Side-chain replacements in a minibinder against an Oxalobacteraceae cold shock protein

Target, a CspA-family cold shock protein: MNEGRIKNFDILKGFGFITRPKGKELFFHWTDVKSHHQGAAVLVGALVNFEISEEKPNRAKNVILVT

Starting binder, 94 residues: SELRRRARRLAEKLARGELSPGEREELLELIAELSDSPNIRRSARLYARQYREARRRYEERDPEKYRRIVRFVFGIFVRLAMRALGIRVRFRSQ

The site comprised two stretches of target strand and loop, Phe9 to Leu12 and Ala40 to Gly45, which offered hydrophobic side chains and exposed backbone to the binder's third and fourth helices. All structures and binding effects described here were computed, and none was measured. Replacements always refer to the binder, and each mutant was built on and compared with the running best, initially the starting design.

1. The first mutant combined S43L, Y58F, K65L and L80E. Binder Ser43 had touched target Leu43 and hydrogen-bonded to the Val44 backbone; Tyr58 and Lys65 had engaged target Leu12, and Leu80 target Ala40. The set was predicted to impair binding severely. No reliable pose emerged, but losing the polar groups of Ser43 and Lys65, both bonded to target backbone, may have contributed.

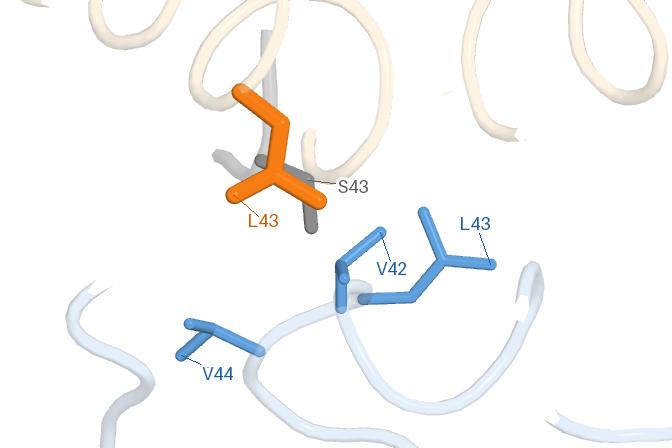
S43L beside target Val42, Leu43 and Val44, with the old side chain gray, the new one orange and target residues blue. Here and below, any dashes link polar atoms that lie close in one sampled model; some don't hold up in repeat predictions, and the text doesn't count them.

2. N39R, S43V, L46E and L80E came together. Binder Asn39 and Ser43 had lain along target Leu43 to Gly45, Leu46 had grazed target Phe9 and Val44, and Leu80 had met target Ala40. This mutant scored below the running best. Its placement was uncertain; three new charges may have suited this nonpolar surface poorly.

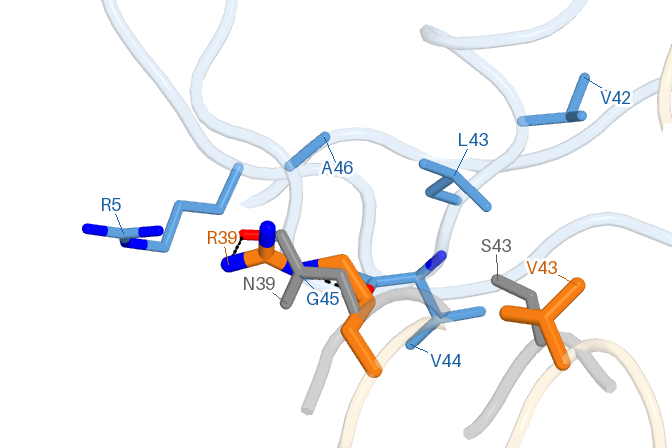
N39R and S43V with target Arg5 and Val42 to Ala46.

3. R42Y, L46F, E53A and F72L altered both helices. Binder Arg42 had rested on target Val44, which Leu46 brushed; Glu53 had met target Leu12, and Phe72 had covered target Phe9, Ile11 and Val42. The combination was expected to reduce affinity. Without a dependable pose, thinner cover over that hydrophobic patch was only one possible cause.

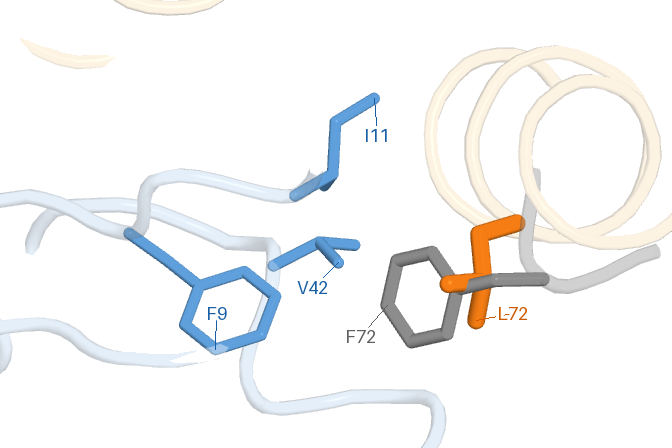
F72L beside target Phe9, Ile11 and Val42.

4. I40L alone changed a third-helix residue that had only grazed target Leu43. It was predicted to be deleterious, and the complex could not be modelled with confidence. So faint a contact explained little, though moving the side chain's branch point might have disturbed the binder's own packing.

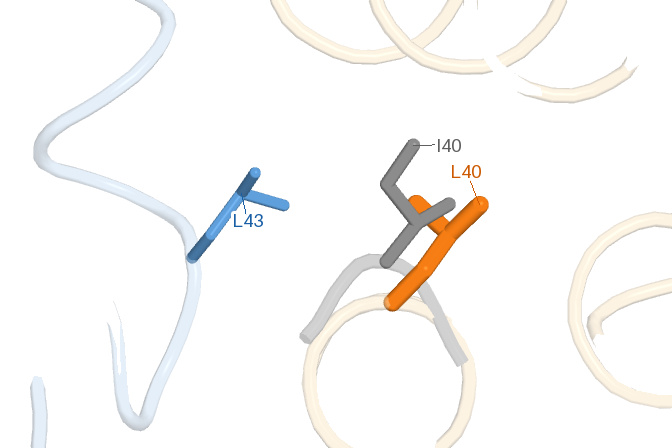
I40L beside target Leu43.

5. V73R and F74V changed neighbours in the fourth helix, where Val73 had touched target Ile11 and Phe74 had lacked a steady target partner. The pair was expected to enhance affinity greatly and became the running best. Binder Arg73 hydrogen-bonded to the backbone of target Ile11 and Leu12 and lay against Ile11, Gly14 and Trp30, while Val74 reached target Ile11. Binder Phe72 also gained target Trp30, and Ile76 gained target Ala40 and Ala41, although binder Glu53, Lys65 and Ile69 lost contacts. Arginine's long stem and hydrogen-bonding tip plausibly suited this loop, but neither replacement was tested alone.

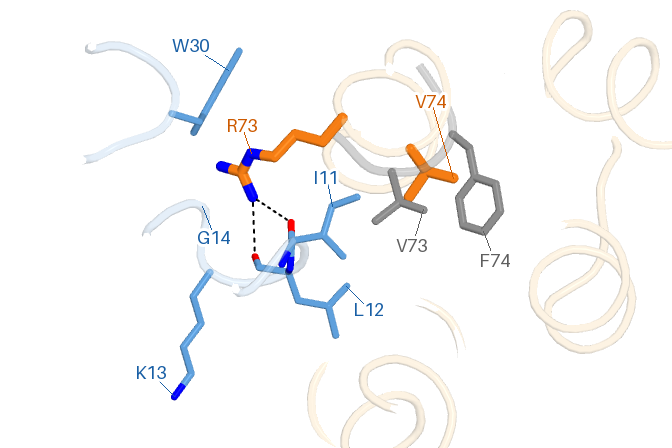
V73R and F74V with target Ile11 to Gly14 and Trp30, the old binder laid onto the new pose.

6. I40V shortened binder Ile40, which by now rested against target Leu43. The mutant scored far below the running best. Val40 made no lasting target contact, binder Ile76 lost target Ala40 and Ala41, and Leu80 lost target Ala41. Together with I40L, this suggested that both the length and the branching of isoleucine helped seat the helices.

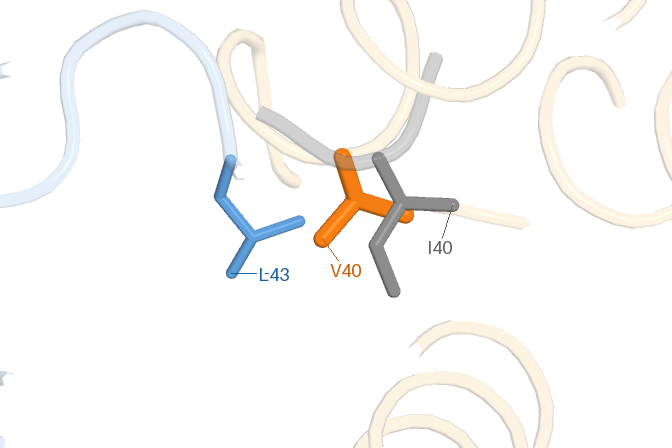
I40V beside target Leu43.

7. R42H and Q50L were paired in the third helix. Binder Arg42 had touched target Val44, while Gln50 had met target Asp10 and hydrogen-bonded to the backbone of Phe9 and Ile11. The prediction was strongly deleterious, with no trustworthy pose. Leucine's side chain cannot form those bonds, a plausible cost that could not be separated from R42H.

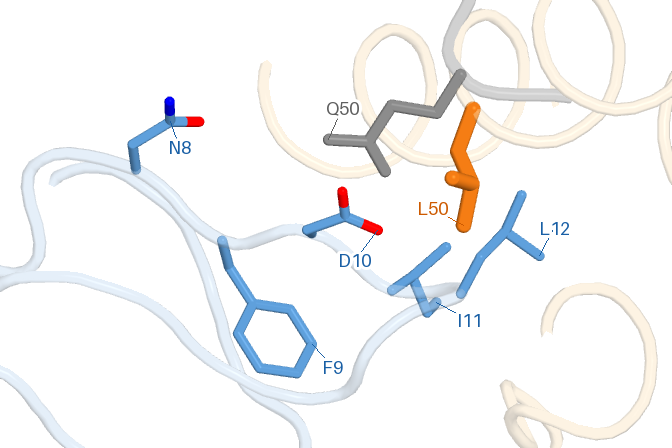
Q50L with target Asn8 to Leu12, the mutant laid onto the earlier design's pose.

8. The next mutant carried L46R, I69V, R79I and L80F. Binder Leu46 had skimmed target Asn8, Phe9 and Val44, Ile69 had touched target Leu12, and Leu80 target Ala41 and Leu43; Arg79 had no regular partner. Predicted binding was badly impaired. No pose was firm enough to show why, although crowding by Arg46 or Phe80 of the binder was conceivable.

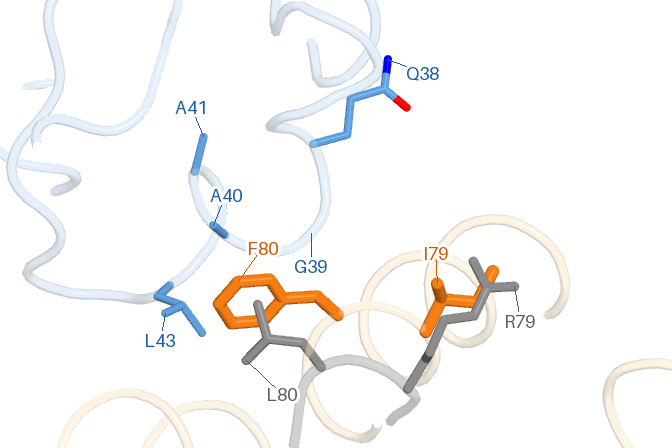
L80F and R79I with target Gln38 to Ala41 and Leu43.

9. S43A and R73H replaced two residues bonded to target backbone, Ser43 at target Val44 and Arg73 at target Ile11 and Leu12. They were expected to reduce affinity sharply, and the binder's position was unresolved. Alanine lacks a hydroxyl and histidine lacks arginine's reach, so both stretches of the site may have lost an anchor.

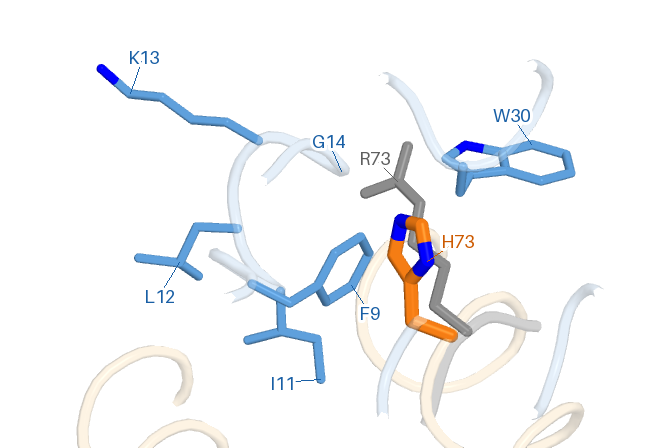
R73H with target Phe9, Ile11 to Gly14 and Trp30.

10. I40Q, L46I, Q50L and R73Y changed binder Ile40 on target Leu43, the lightly engaged Leu46, and Gln50 and Arg73, both bonded to the backbone around target Ile11. The result scored far below the running best and gave no convincing pose. Lost hydrogen bonds were again a possible cause, as was a polar group beside target Leu43.

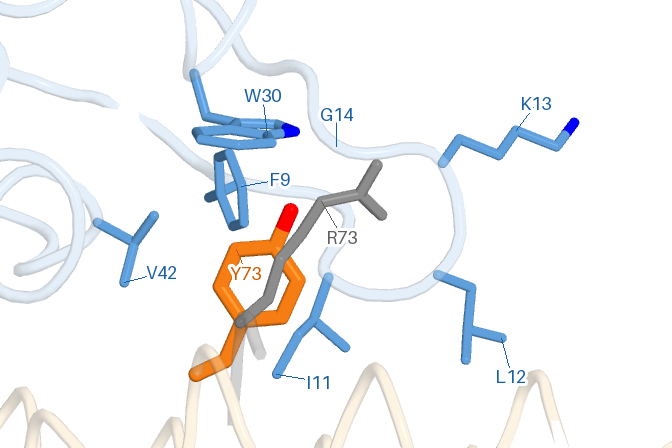
R73Y with target Phe9, Ile11 to Gly14, Trp30 and Val42.

11. R42N, Q50N, V74A and L80M were tried together. The old residues had contacted, respectively, target Val44, Phe9 to Ile11, Ile11, and Ala41 with Leu43. The mutant was predicted to be highly deleterious, and its pose was uncertain. Asparagine kept the amide of binder Gln50 but may have been too short to reach the target backbone, though any of the four could have contributed.

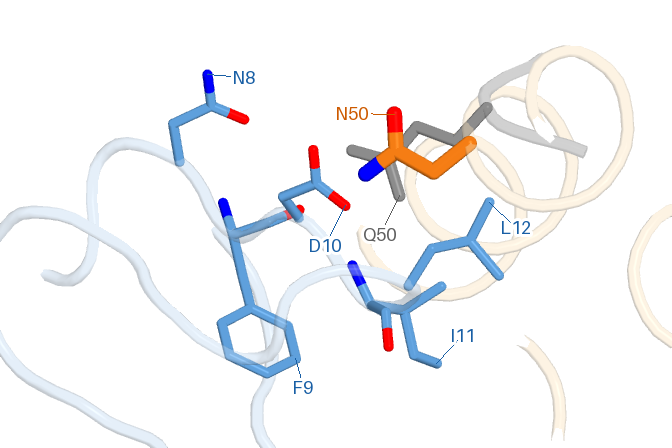
Q50N with target Asn8 to Leu12, the mutant laid onto the earlier design's pose.

12. I76A trimmed a fourth-helix side chain that had lain against target Ala40 and Ala41. It was predicted to improve binding and was carried forward. Binder Ala76 still touched target Ala41, and no new contact explained the gain. A small side chain perhaps fitted more comfortably against this loop.

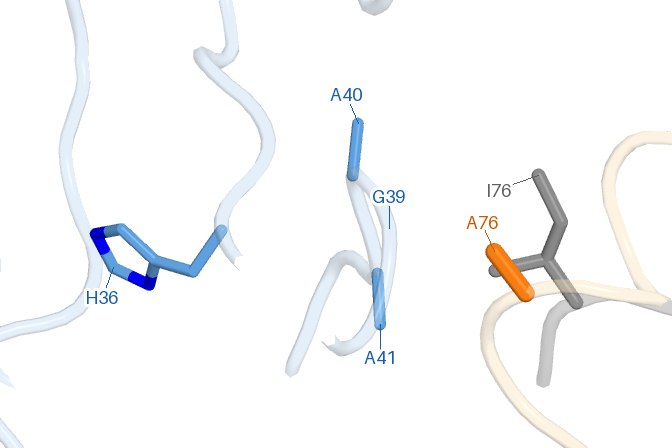
I76A with target His36 and Gly39 to Ala41.

13. G22E, N39L, L46S and Y51F followed. Binder Gly22, in the second helix, had no steady target contact; Asn39 had touched target Gly45, Leu46 had brushed target Phe9 and Val44, and Tyr51 had covered target Ile11 and Leu12. The mutant scored above the running best and replaced it. Binder Leu39 spanned target Gly45 and Ala46, Phe51 kept the tyrosine's partners, and Glu22 and Ser46 held none. Binder Tyr47 gained target Val44 and Tyr58 target Leu12, while Val74 lost target Ile11. Broader nonpolar contact may have helped, but no replacement was isolated.

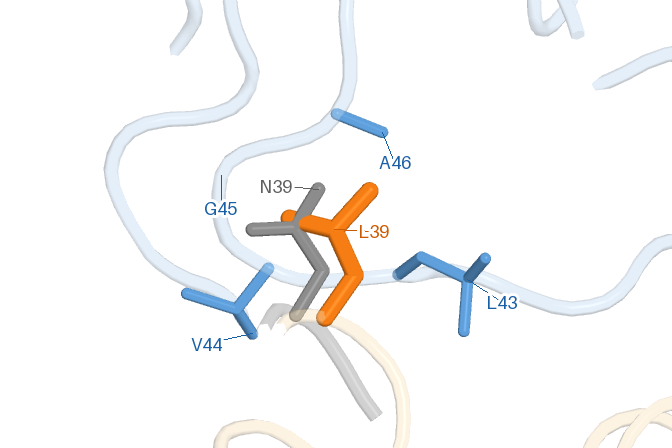
N39L beside target Leu43 to Ala46.

14. F77L removed a fourth-helix ring that had sat on target Leu43. The replacement was expected to reduce affinity. Binder Leu77 merely skimmed target Ala41 and Leu43, Tyr47 lost target Val44, and Leu80 lost target Ala41. Leucine was probably too small to fill the ring's space.

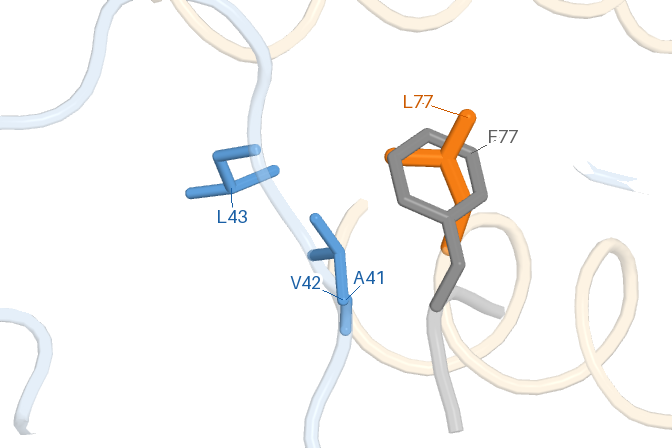
F77L beside target Ala41, Val42 and Leu43.

15. Y47M came with Q94R. Binder Tyr47 had contacted target Phe9, Ile11 and Val44 and hydrogen-bonded to the Val42 backbone, whereas terminal Gln94 had no stable partner. The pair was predicted to impair binding greatly. Met47 touched only target Val42, and Arg94 stayed unengaged. Binder Arg42, Ser43 and Phe77 gained contacts, but Ala76 and Leu80 lost target Ala41. Loss of the tyrosine's ring and hydroxyl seemed the likelier cause, though it was not tested alone.

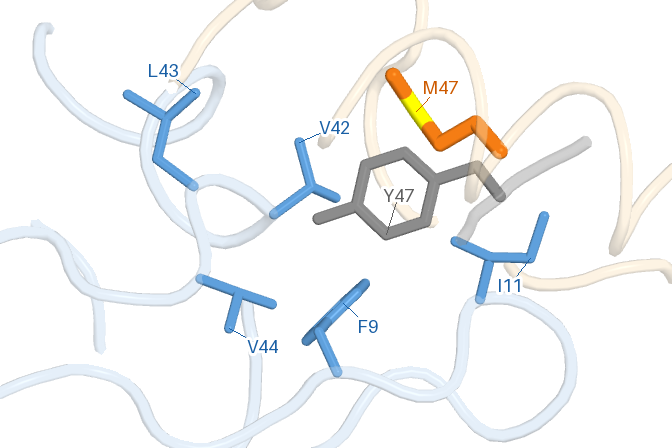
Y47M with target Phe9, Ile11 and Val42 to Val44.

16. Q50G and A76E replaced binder Gln50, bonded to the backbone of target Phe9 and Ile11, and Ala76, then touching target Ala40 and Ala41. This mutant scored below the running best. Glu76 contacted target His36, Gln38, Gly39 and Ala41 and formed a backbone-to-backbone hydrogen bond with Gln38, but Gly50 only grazed target Ile11 and Leu12. The new contacts may not have repaid the lost glutamine bonds and glycine's weak helix preference.

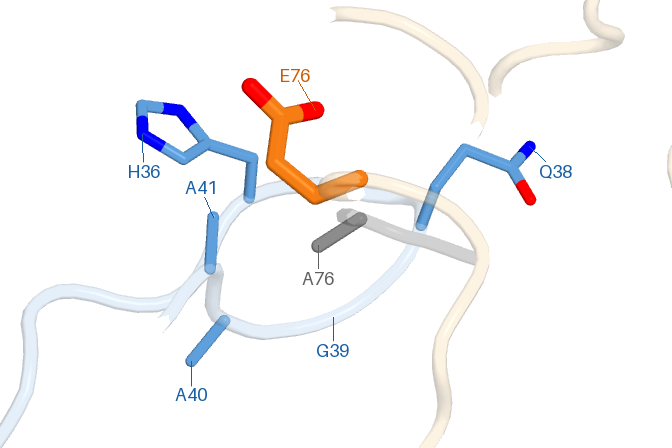
A76E with target His36 and Gln38 to Ala41, the old binder laid onto the new pose.

17. S43Q, Y47R, F51M and R73Q were combined. Binder Ser43, Tyr47 and Arg73 had all bonded to target backbone, and Phe51 had covered target Ile11 and Leu12. The set was expected to reduce affinity steeply. No credible pose was found; changing those hydrogen-bonding groups while removing two rings probably disturbed too much of the interface.

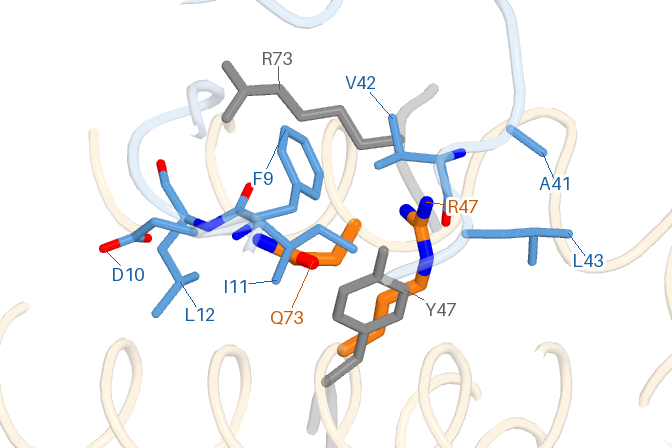
R73Q and Y47R with target Phe9 to Leu12 and Ala41 to Leu43, the mutant laid onto the earlier design's pose.

The best design overall was mutant 13, carrying G22E, N39L, L46S, Y51F, V73R, F74V and I76A. It scored far above the start, and its interface was predicted with confidence.

Final binder: SELRRRARRLAEKLARGELSPEEREELLELIAELSDSPLIRRSARSYARQFREARRRYEERDPEKYRRIVRFRVGAFVRLAMRALGIRVRFRSQ

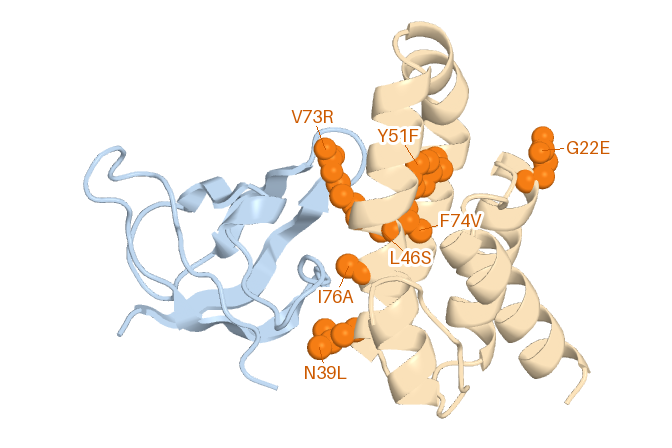
The final complex, with the target pale blue, the binder pale orange and side chains that differ from the start as orange spheres.

The predictions favored a binder that hydrogen-bonded to the target's exposed backbone and surrounded those bonds with hydrophobic packing. Binder Ser43 and Tyr47 supplied hydroxyls to target Val44 and Val42, while the longer Gln50 and Arg73 reached the backbone between target Phe9 and Leu12. Aromatic rings at binder positions 47, 51, 58, 72 and 77 together covered target Phe9, Ile11, Leu12, Trp30 and Leu43, and leucines at 39 and 80 lined the stretch from target Ala41 to Ala46.

Single replacements gave the clearest preferences in the binder: isoleucine over leucine or valine at 40, alanine over isoleucine at 76, and phenylalanine over leucine at 77. The predictions also disfavored every mutant that replaced binder Arg42, Ser43, Tyr47, Gln50, Arg73 or Leu80, although that evidence came only from combinations. They argued most consistently against giving up a side chain from the four backbone-bonding positions, even when new contacts appeared elsewhere.